The target is a HicB-like antitoxin of toxin-antitoxin system domain-containing protein, from Bacteria.

Target sequence: MEYTYTVIYEPAEDDGYLVHVPALNGATTHGTTKAEARAMAKDMIQGYIESLLKGGQLPPEESKGAYRGERVTVKIRVSVTV

Starting nanobody, numbered sequentially from its first residue: QVQLVESGGGLVQPGGSLRLSCAASGFTFSSSYMAWFRQAPGKEREGVSWLDGSGNLKTYVDSVKDRFTISRHNANNTVYLQMNMLKPEDTAIYYCAATKRRYIIKLENNYDYWGQGTQVTVSS

Computed backbone of the complex, before any changes:
Amino acid sequence: MEYTYTVIYEPAEDDGYLVHVPALNGATTHGTTKAEARAMAKDMIQGYIESLLKGGQLPPEESKGAYRGERVTVKIRVSVTV
Amino acid sequence: QVQLVESGGGLVQPGGSLRLSCAASGFTFSSSYMAWFRQAPGKEREGVSWLDGSGNLKTYVDSVKDRFTISRHNANNTVYLQMNMLKPEDTAIYYCAATKRRYIIKLENNYDYWGQGTQVTVSS
Repeated sequence: MEYTYTVIYEPAEDDGYLVHVPALNGATTHGTTKAEARAMAKDMIQGYIESLLKGGQLPPEESKGAYRGERVTVKIRVSVTV
Repeated sequence: QVQLVESGGGLVQPGGSLRLSCAASGFTFSSSYMAWFRQAPGKEREGVSWLDGSGNLKTYVDSVKDRFTISRHNANNTVYLQMNMLKPEDTAIYYCAATKRRYIIKLENNYDYWGQGTQVTVSS
């Protein structure tokens, strides 16, 4: 299954990037470069969705509204049961 | 083997303060993301505060914002929760939790390691 969410990148005080995903209850990470921040965003989205599916919950819908972030797609293998 | 050991709980009057500590061992503490959860009697366990590996990215549930402060001291492998202006509704067992993932996710099952908890009671 593929899931796509808007990722917001903001400059951090230490010359890196703060990363958050509004649709995933504000899940947050950090990267020291834009490329690292994007990789961390993908890992975070994947981890969030896997945790929800393991707990028997459906992934949330992407946020609606102003589009001011990068849309990031992750591919999740569907686990059997739970 | 990972261990998280909470301490510093106790009985305190409304408006009082407590500082919880969580001593960690058995993993690379400085890169691990840490959290505090709490469970009040008869309620589901809820997230309280979350902290990244550097100690710079901190988040809080709205009900404790401006009263609680999370911090870490990597040299002694300890995370802290300073609790000020305590209210009776803060009464709960407080749990320290850790994940090796390098992101803050507020879902309970994102956390791989848990302490045994420390009781905080706010009562007259």

Every structure and every outcome here is computed, with binding judged by a model's own estimate of the interface; nothing is measured.

The first round makes the edit L107G, in the long CDR3 loop of the binder. The model finds no placement of the starting nanobody that it trusts, so what Leu107 touches is unknown. Upon L107G, the complex with the target is predicted to form less readily. The new pose is no more trustworthy, so contacts can't explain the drop. Glycine does remove the whole greasy side chain, which may be the cost. The starting design stays the best design so far.

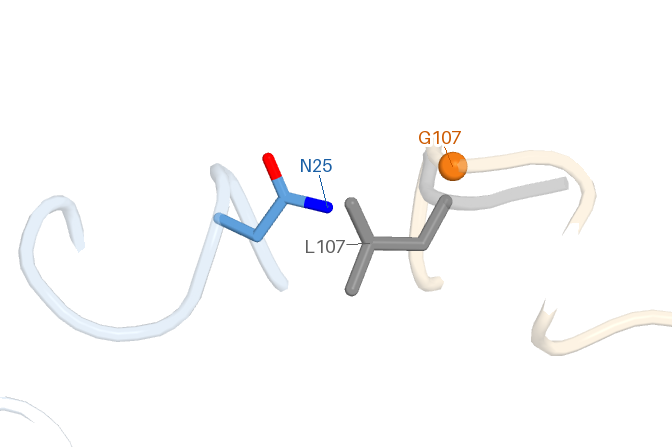
Close-up of L107G, with the old side chain in gray, laid onto the new pose, the new residue in orange and the target's Asn25 in blue. These views use one predicted model apiece and draw its polar contacts as dashes; some don't hold up in repeat predictions, and the text doesn't count them.

The next round returns to the same CDR3 position with L107A, and the contacts of Leu107 are still unknown. When L107A is introduced into the best design so far, predicted binding to the target is weakened. Again there is no reliable pose to read. Alanine keeps only a stub of the leucine, so lost greasy bulk is a plausible reason here too. The edit is dropped.

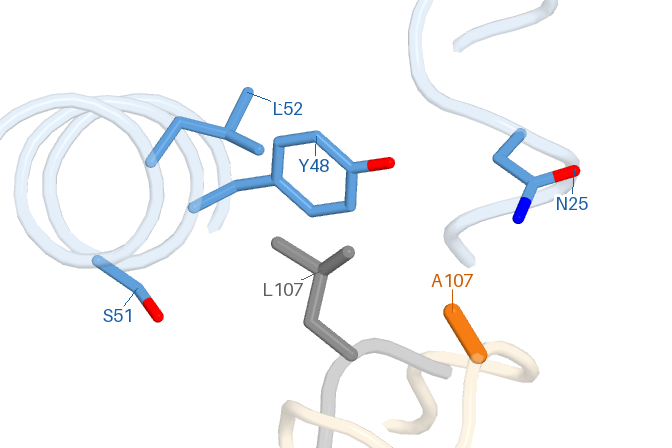
Close-up of L107A, with the target's Asn25, Tyr48, Ser51 and Leu52.

Now the edit is N109Y, two residues further along CDR3. Asn109 is small and polar, and its partners on the target can't be read from the starting pose. Entry: N109Y, binder against the target: a predicted improvement on the best design so far. The model now settles on a pose, in which Tyr109 lies against the target's Ser51, Lys54 and Gly55, toward the end of a helix. A large aromatic side chain probably covers more of that surface than asparagine can. N109Y is carried forward.

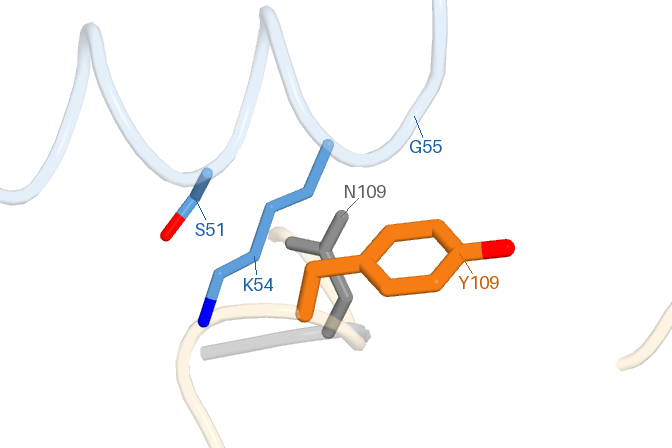
Close-up of N109Y, with the target's Ser51, Lys54 and Gly55.

With a pose to work from, the next round tries I105M in CDR3. Ile105 nestles against Met44, Gly47 and Tyr48 on the target's helix. Binding-wise, the I105M variant is predicted to be badly impaired. The trusted pose is lost, so the new contacts are unknown. Both side chains are greasy, so greasiness alone isn't enough; the likelier issue is shape, since methionine is longer and unbranched. Ile105 stays.

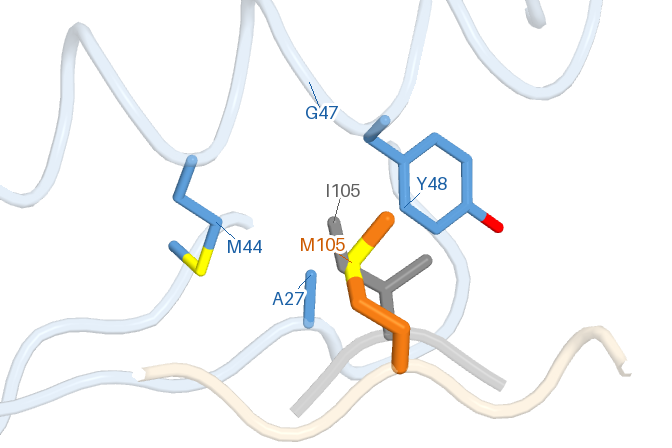
Close-up of I105M, with the target's Ala27, Met44, Gly47 and Tyr48.

The following round makes the edit N110D, beside the new tyrosine in CDR3. Asn110 makes only slight contact with the target's Ser51. Mutant: N110D; predicted classification: strongly affinity-reducing. The pose becomes unreliable again. Asparagine and aspartate are nearly the same size, so the added negative charge is the natural suspect. Asn110 is kept.

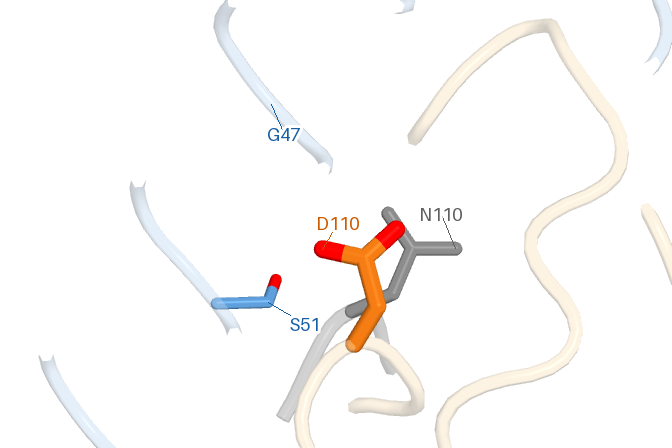
Close-up of N110D, with the target's Gly47 and Ser51.

Next comes Y103L, nearer the start of CDR3. Tyr103 rests on the target's Thr29, Asp43 and Met44. Upon Y103L, the complex with the target is predicted to form far less readily. No dependable pose remains to show what Leu103 touches. Leucine is greasy but lacks both the ring and the hydroxyl of tyrosine, and one or both may matter here. Tyr103 stays.

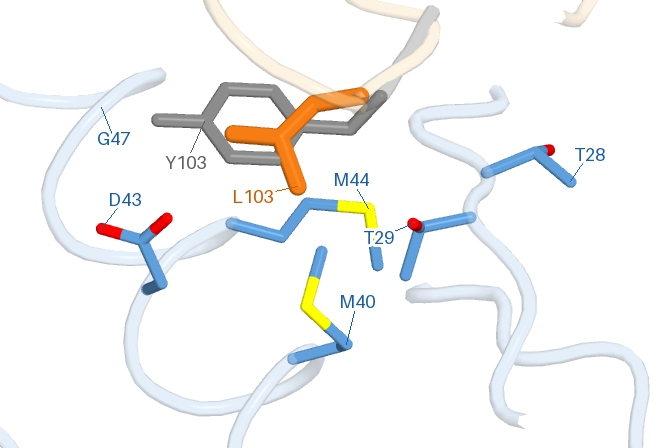
Close-up of Y103L, with the target's Thr28, Thr29, Met40, Asp43, Met44 and Gly47.

This round's edit is K106P, in the middle of CDR3. Lys106 only grazes Asn25 and Gly26, in a loop of the target. When K106P is introduced into the best design so far, predicted binding to the target is greatly improved. Pro106 sits against Gly26, and the neighboring Ile104 now reaches the target's Thr28. Proline is rigid, so it may hold the loop in a shape that suits the target. K106P joins N109Y in the best design so far.

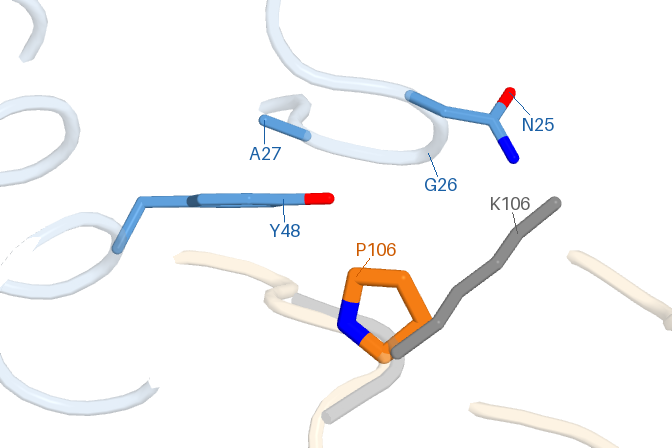
Close-up of K106P, with the target's Asn25, Gly26, Ala27 and Tyr48.

N110D is tried again, this time alongside Pro106. In this background the backbone of Asn110 hydrogen-bonds to the target's Ser51. Entry: N110D, binder against the target: a large predicted regression from the best design so far. Asp110 still hydrogen-bonds to Ser51, so a missing contact doesn't explain the loss. The negative charge remains the likely fault, now in two backgrounds. The edit is dropped.

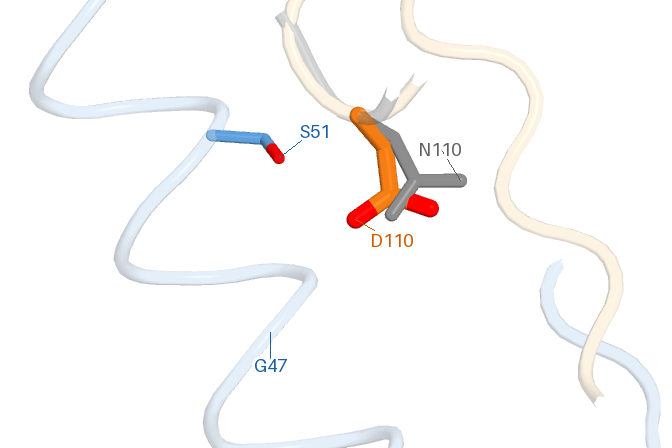
Close-up of N110D in the Pro106 background, with the target's Gly47 and Ser51.

Attention moves to CDR2 with L57K. Leu57 lies on the target's Thr28. Binding-wise, the L57K variant is predicted to be about unchanged. Lys57 keeps only a faint contact with Thr28, which suggests that the leucine's contact there is worth little. With no gain, Leu57 is retained.

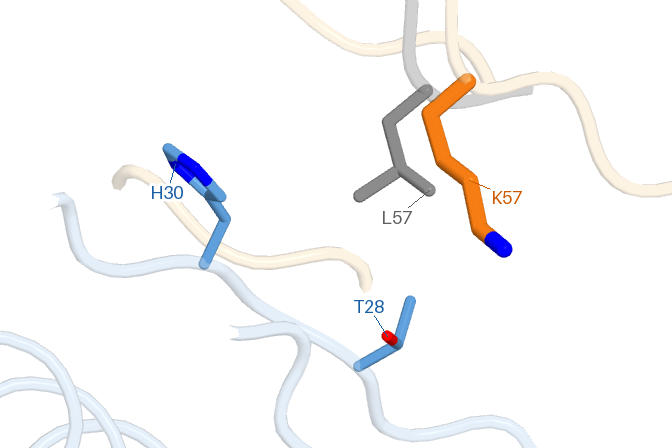
Close-up of L57K, with the target's Thr28 and His30.

The same CDR2 position now receives L57H, again replacing a leucine that lies on Thr28. Mutant: L57H; predicted classification: about affinity-neutral. His57 holds no steady contact with the target at all, in keeping with the idea that this spot contributes little. Leu57 is retained once more.

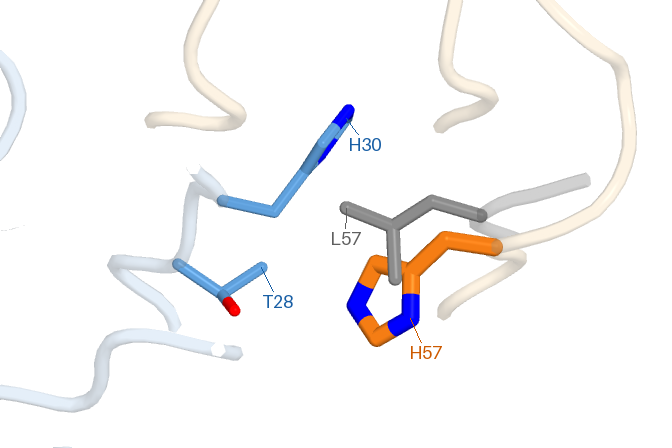
Close-up of L57H, with the target's Thr28 and His30.

Back in CDR3, the edit is Y103F. Tyr103 still rests on Thr29, Asp43 and Met44, and its side chain also hydrogen-bonds to the backbone of Asp43. Upon Y103F, the complex with the target is predicted to form about as readily. Phe103 gives up that hydrogen bond but keeps the other contacts and adds Met40, while Pro106 gains Tyr48. The hydroxyl seems dispensable as long as the ring stays. Tyr103 remains in the best design so far.

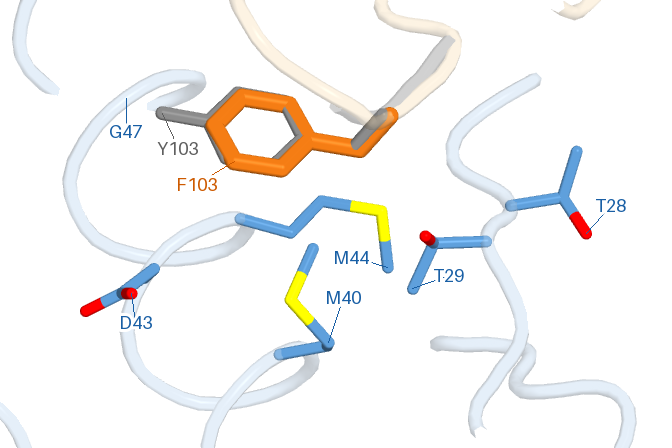
Close-up of Y103F, with the target's Thr28, Thr29, Met40, Asp43, Met44 and Gly47.

The next edit, D52E, is in CDR2. Asp52 makes slight contact with the target's His30. When D52E is introduced into the best design so far, predicted binding to the target is weakened. Yet Glu52 forms a hydrogen bond to His30 that aspartate lacked, and the charge is the same. The contacts don't explain this result. Asp52 stays.

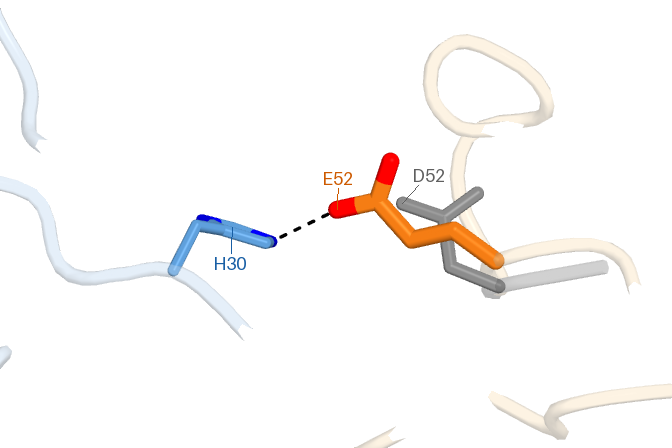
Close-up of D52E, with the target's His30.

P106G now tests the proline in CDR3, which sits on the target's Gly26. Entry: P106G, binder against the target: a large predicted regression from the best design so far. The trusted pose disappears. Glycine is the most flexible residue and proline the stiffest, so this fits the idea that rigidity helps here, though glycine also lacks a side chain to touch Gly26. Pro106 is kept.

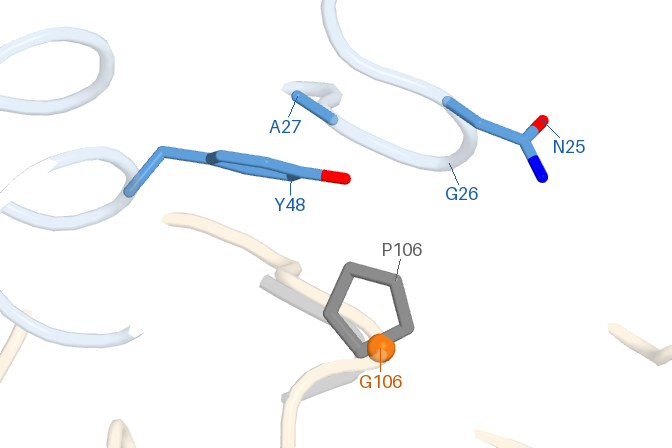
Close-up of P106G, with the target's Asn25, Gly26, Ala27 and Tyr48.

L107E revisits a position whose contacts can now be read: Leu107 lies against the target's Tyr48, Ser51 and Leu52. Binding-wise, the L107E variant is predicted to be badly impaired. No reliable pose survives. A negative charge is probably a poor match for a patch that includes Tyr48 and Leu52. Leu107 stays.

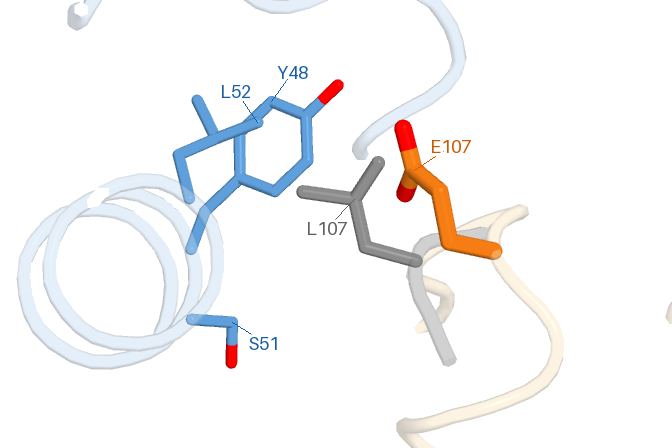
Close-up of L107E, with the target's Tyr48, Ser51 and Leu52.

At the CDR2 position beside Thr28, the edit is L57F, with Leu57 touching Thr28 as before. Mutant: L57F; predicted classification: affinity-reducing. Phe57 touches more of the target, namely Leu18, Thr28 and His30, and the binder's Arg101 gains a salt bridge with Glu50. More contact doesn't mean better predicted binding here; the ring may simply be too bulky. Leu57 is retained.

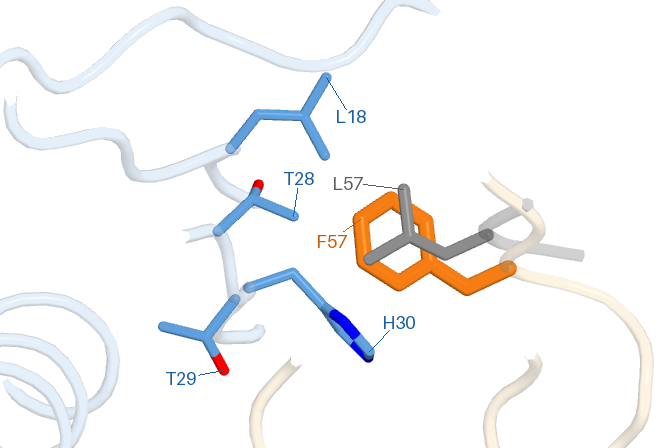
Close-up of L57F, with the target's Leu18, Thr28, Thr29 and His30.

A smaller greasy side chain comes next in CDR3 with L107V, replacing the leucine on Tyr48, Ser51 and Leu52. Upon L107V, the complex with the target is predicted to form less readily. Val107 touches the same three residues. Around it, Arg101 gains Gly47 and a salt bridge with Glu50, and Tyr103 gains Met40, but Asn110 loses its backbone hydrogen bond to Ser51. Valine's smaller size may fill the patch less well. Leu107 stays.

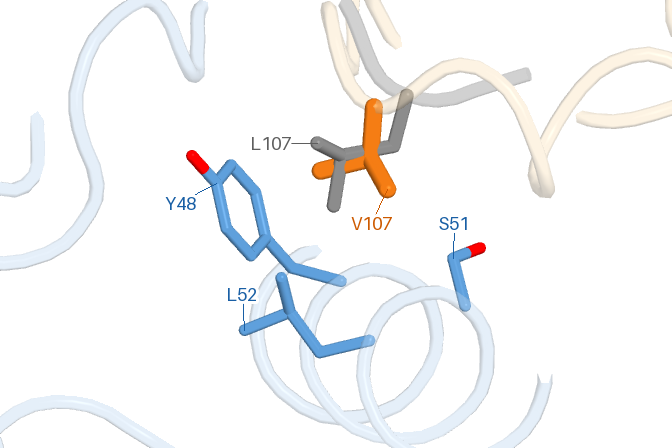
Close-up of L107V, with the target's Tyr48, Ser51 and Leu52.

The next edit is I104F in CDR3. Ile104 lies on the target's Thr28 and pairs with it, backbone to backbone, through a hydrogen bond. When I104F is introduced into the best design so far, predicted binding to the target is greatly weakened. Phe104 keeps both contacts, and Arg102 even gains a salt bridge with Glu36. But Ile105 trades Met44 and Gly47 for Ala27, so the larger ring may be displacing its neighbor. Ile104 stays.

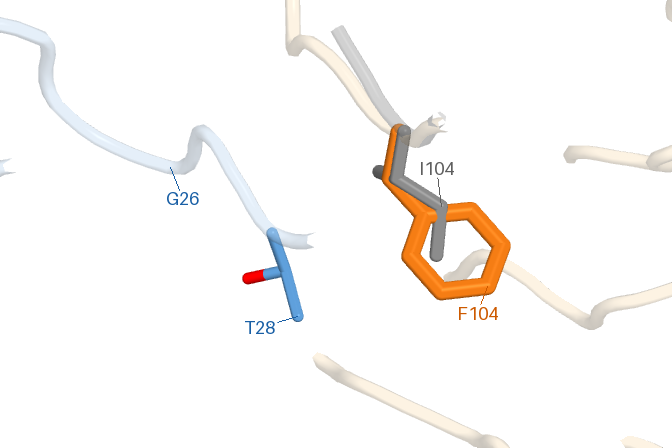
Close-up of I104F, with the target's Gly26 and Thr28.

Y103R puts a positive charge where Tyr103 touches Thr29, Asp43 and Met44 and hydrogen-bonds to the backbone of Asp43. Entry: Y103R, binder against the target: a predicted improvement on the best design so far. Arg103 leaves Thr29 but keeps the rest and adds a salt bridge with Asp43. Arg101 also pairs with Asp43, and Arg102 with Glu36. Opposite charges likely account for the gain. Y103R is carried forward with N109Y and K106P.

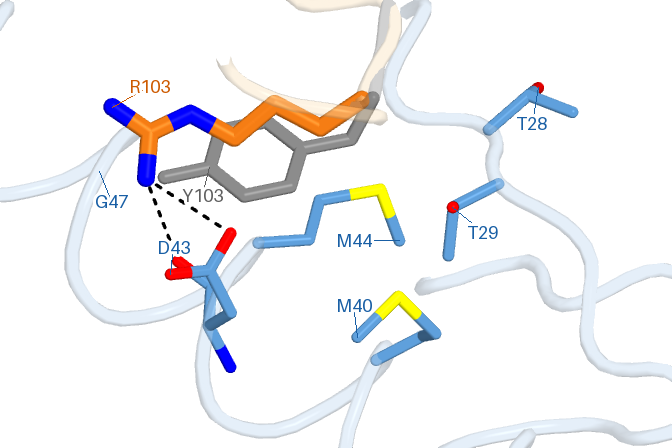
Close-up of Y103R, with the target's Thr28, Thr29, Met40, Asp43, Met44 and Gly47.

R103Q then swaps the new arginine, with its salt bridge to Asp43, for a neutral polar residue. Binding-wise, the R103Q variant is predicted to be badly impaired. Gln103 still hydrogen-bonds to Asp43 and touches Thr29, Met40 and Met44, and Arg101 gains a salt bridge with Glu50. However, Arg102 loses Glu36 and Met40. The missing positive charge at position 103 is the likely reason. Arg103 stays.

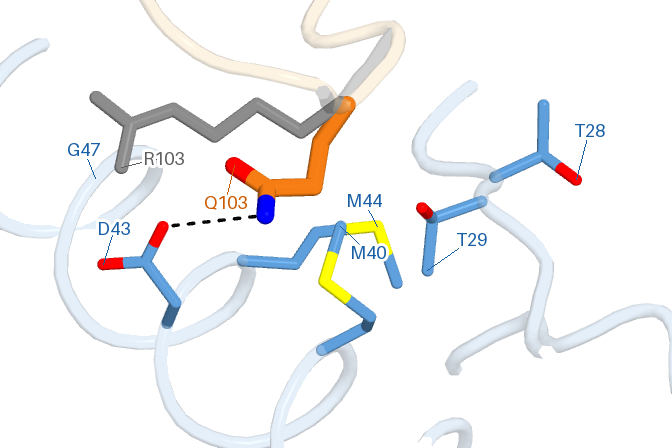
Close-up of R103Q, with the target's Thr28, Thr29, Met40, Asp43, Met44 and Gly47.

The overall best design carries Y103R+K106P+N109Y, and it is predicted to bind far better than the starting nanobody.

Final nanobody: QVQLVESGGGLVQPGGSLRLSCAASGFTFSSSYMAWFRQAPGKEREGVSWLDGSGNLKTYVDSVKDRFTISRHNANNTVYLQMNMLKPEDTAIYYCAATKRRRIIPLEYNYDYWGQGTQVTVSS

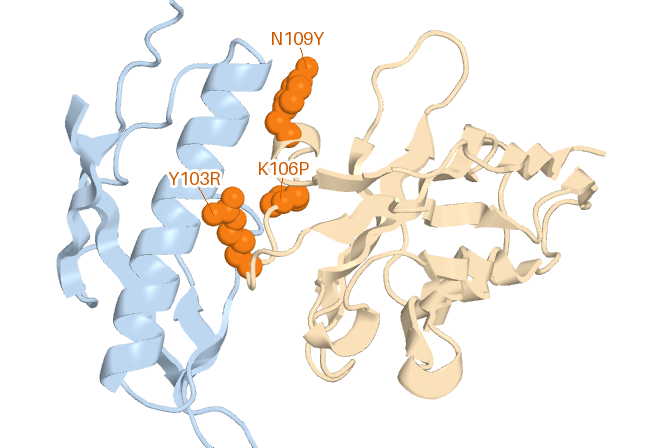
The whole final complex, with the target in pale blue, the binder in pale orange and the side chains changed from the start as orange spheres.

The predictions favor a binder that lays its CDR3 across the target's helix and the neighboring loop. Ile105 and Leu107 carry the greasy center, against Met44, Gly47, Tyr48, Ser51 and Leu52. Leucine is favored at 107 over everything tried there, whether smaller or charged, and at 105 even methionine is a poor stand-in for isoleucine. Position 109 favors a large aromatic over asparagine, to cover Ser51, Lys54 and Gly55.

At position 103, facing the acidic Asp43, arginine is favored; an aromatic ring is second best, while leucine, and glutamine in place of the arginine, fare badly. Arg101 and Arg102 also pair with Asp43 and Glu36 in the final model, but neither is ever edited, so their worth is untested. Position 106 favors proline over both lysine and glycine, probably for its stiffness.

Some things are best avoided: a negative charge at 107 or 110, and a bulky ring at 104 or 57. Position 57 otherwise tolerates change, and at 52 aspartate is favored over glutamate for no clear reason. Extra contacts are a weak guide, since several edits gain them and still lose predicted affinity.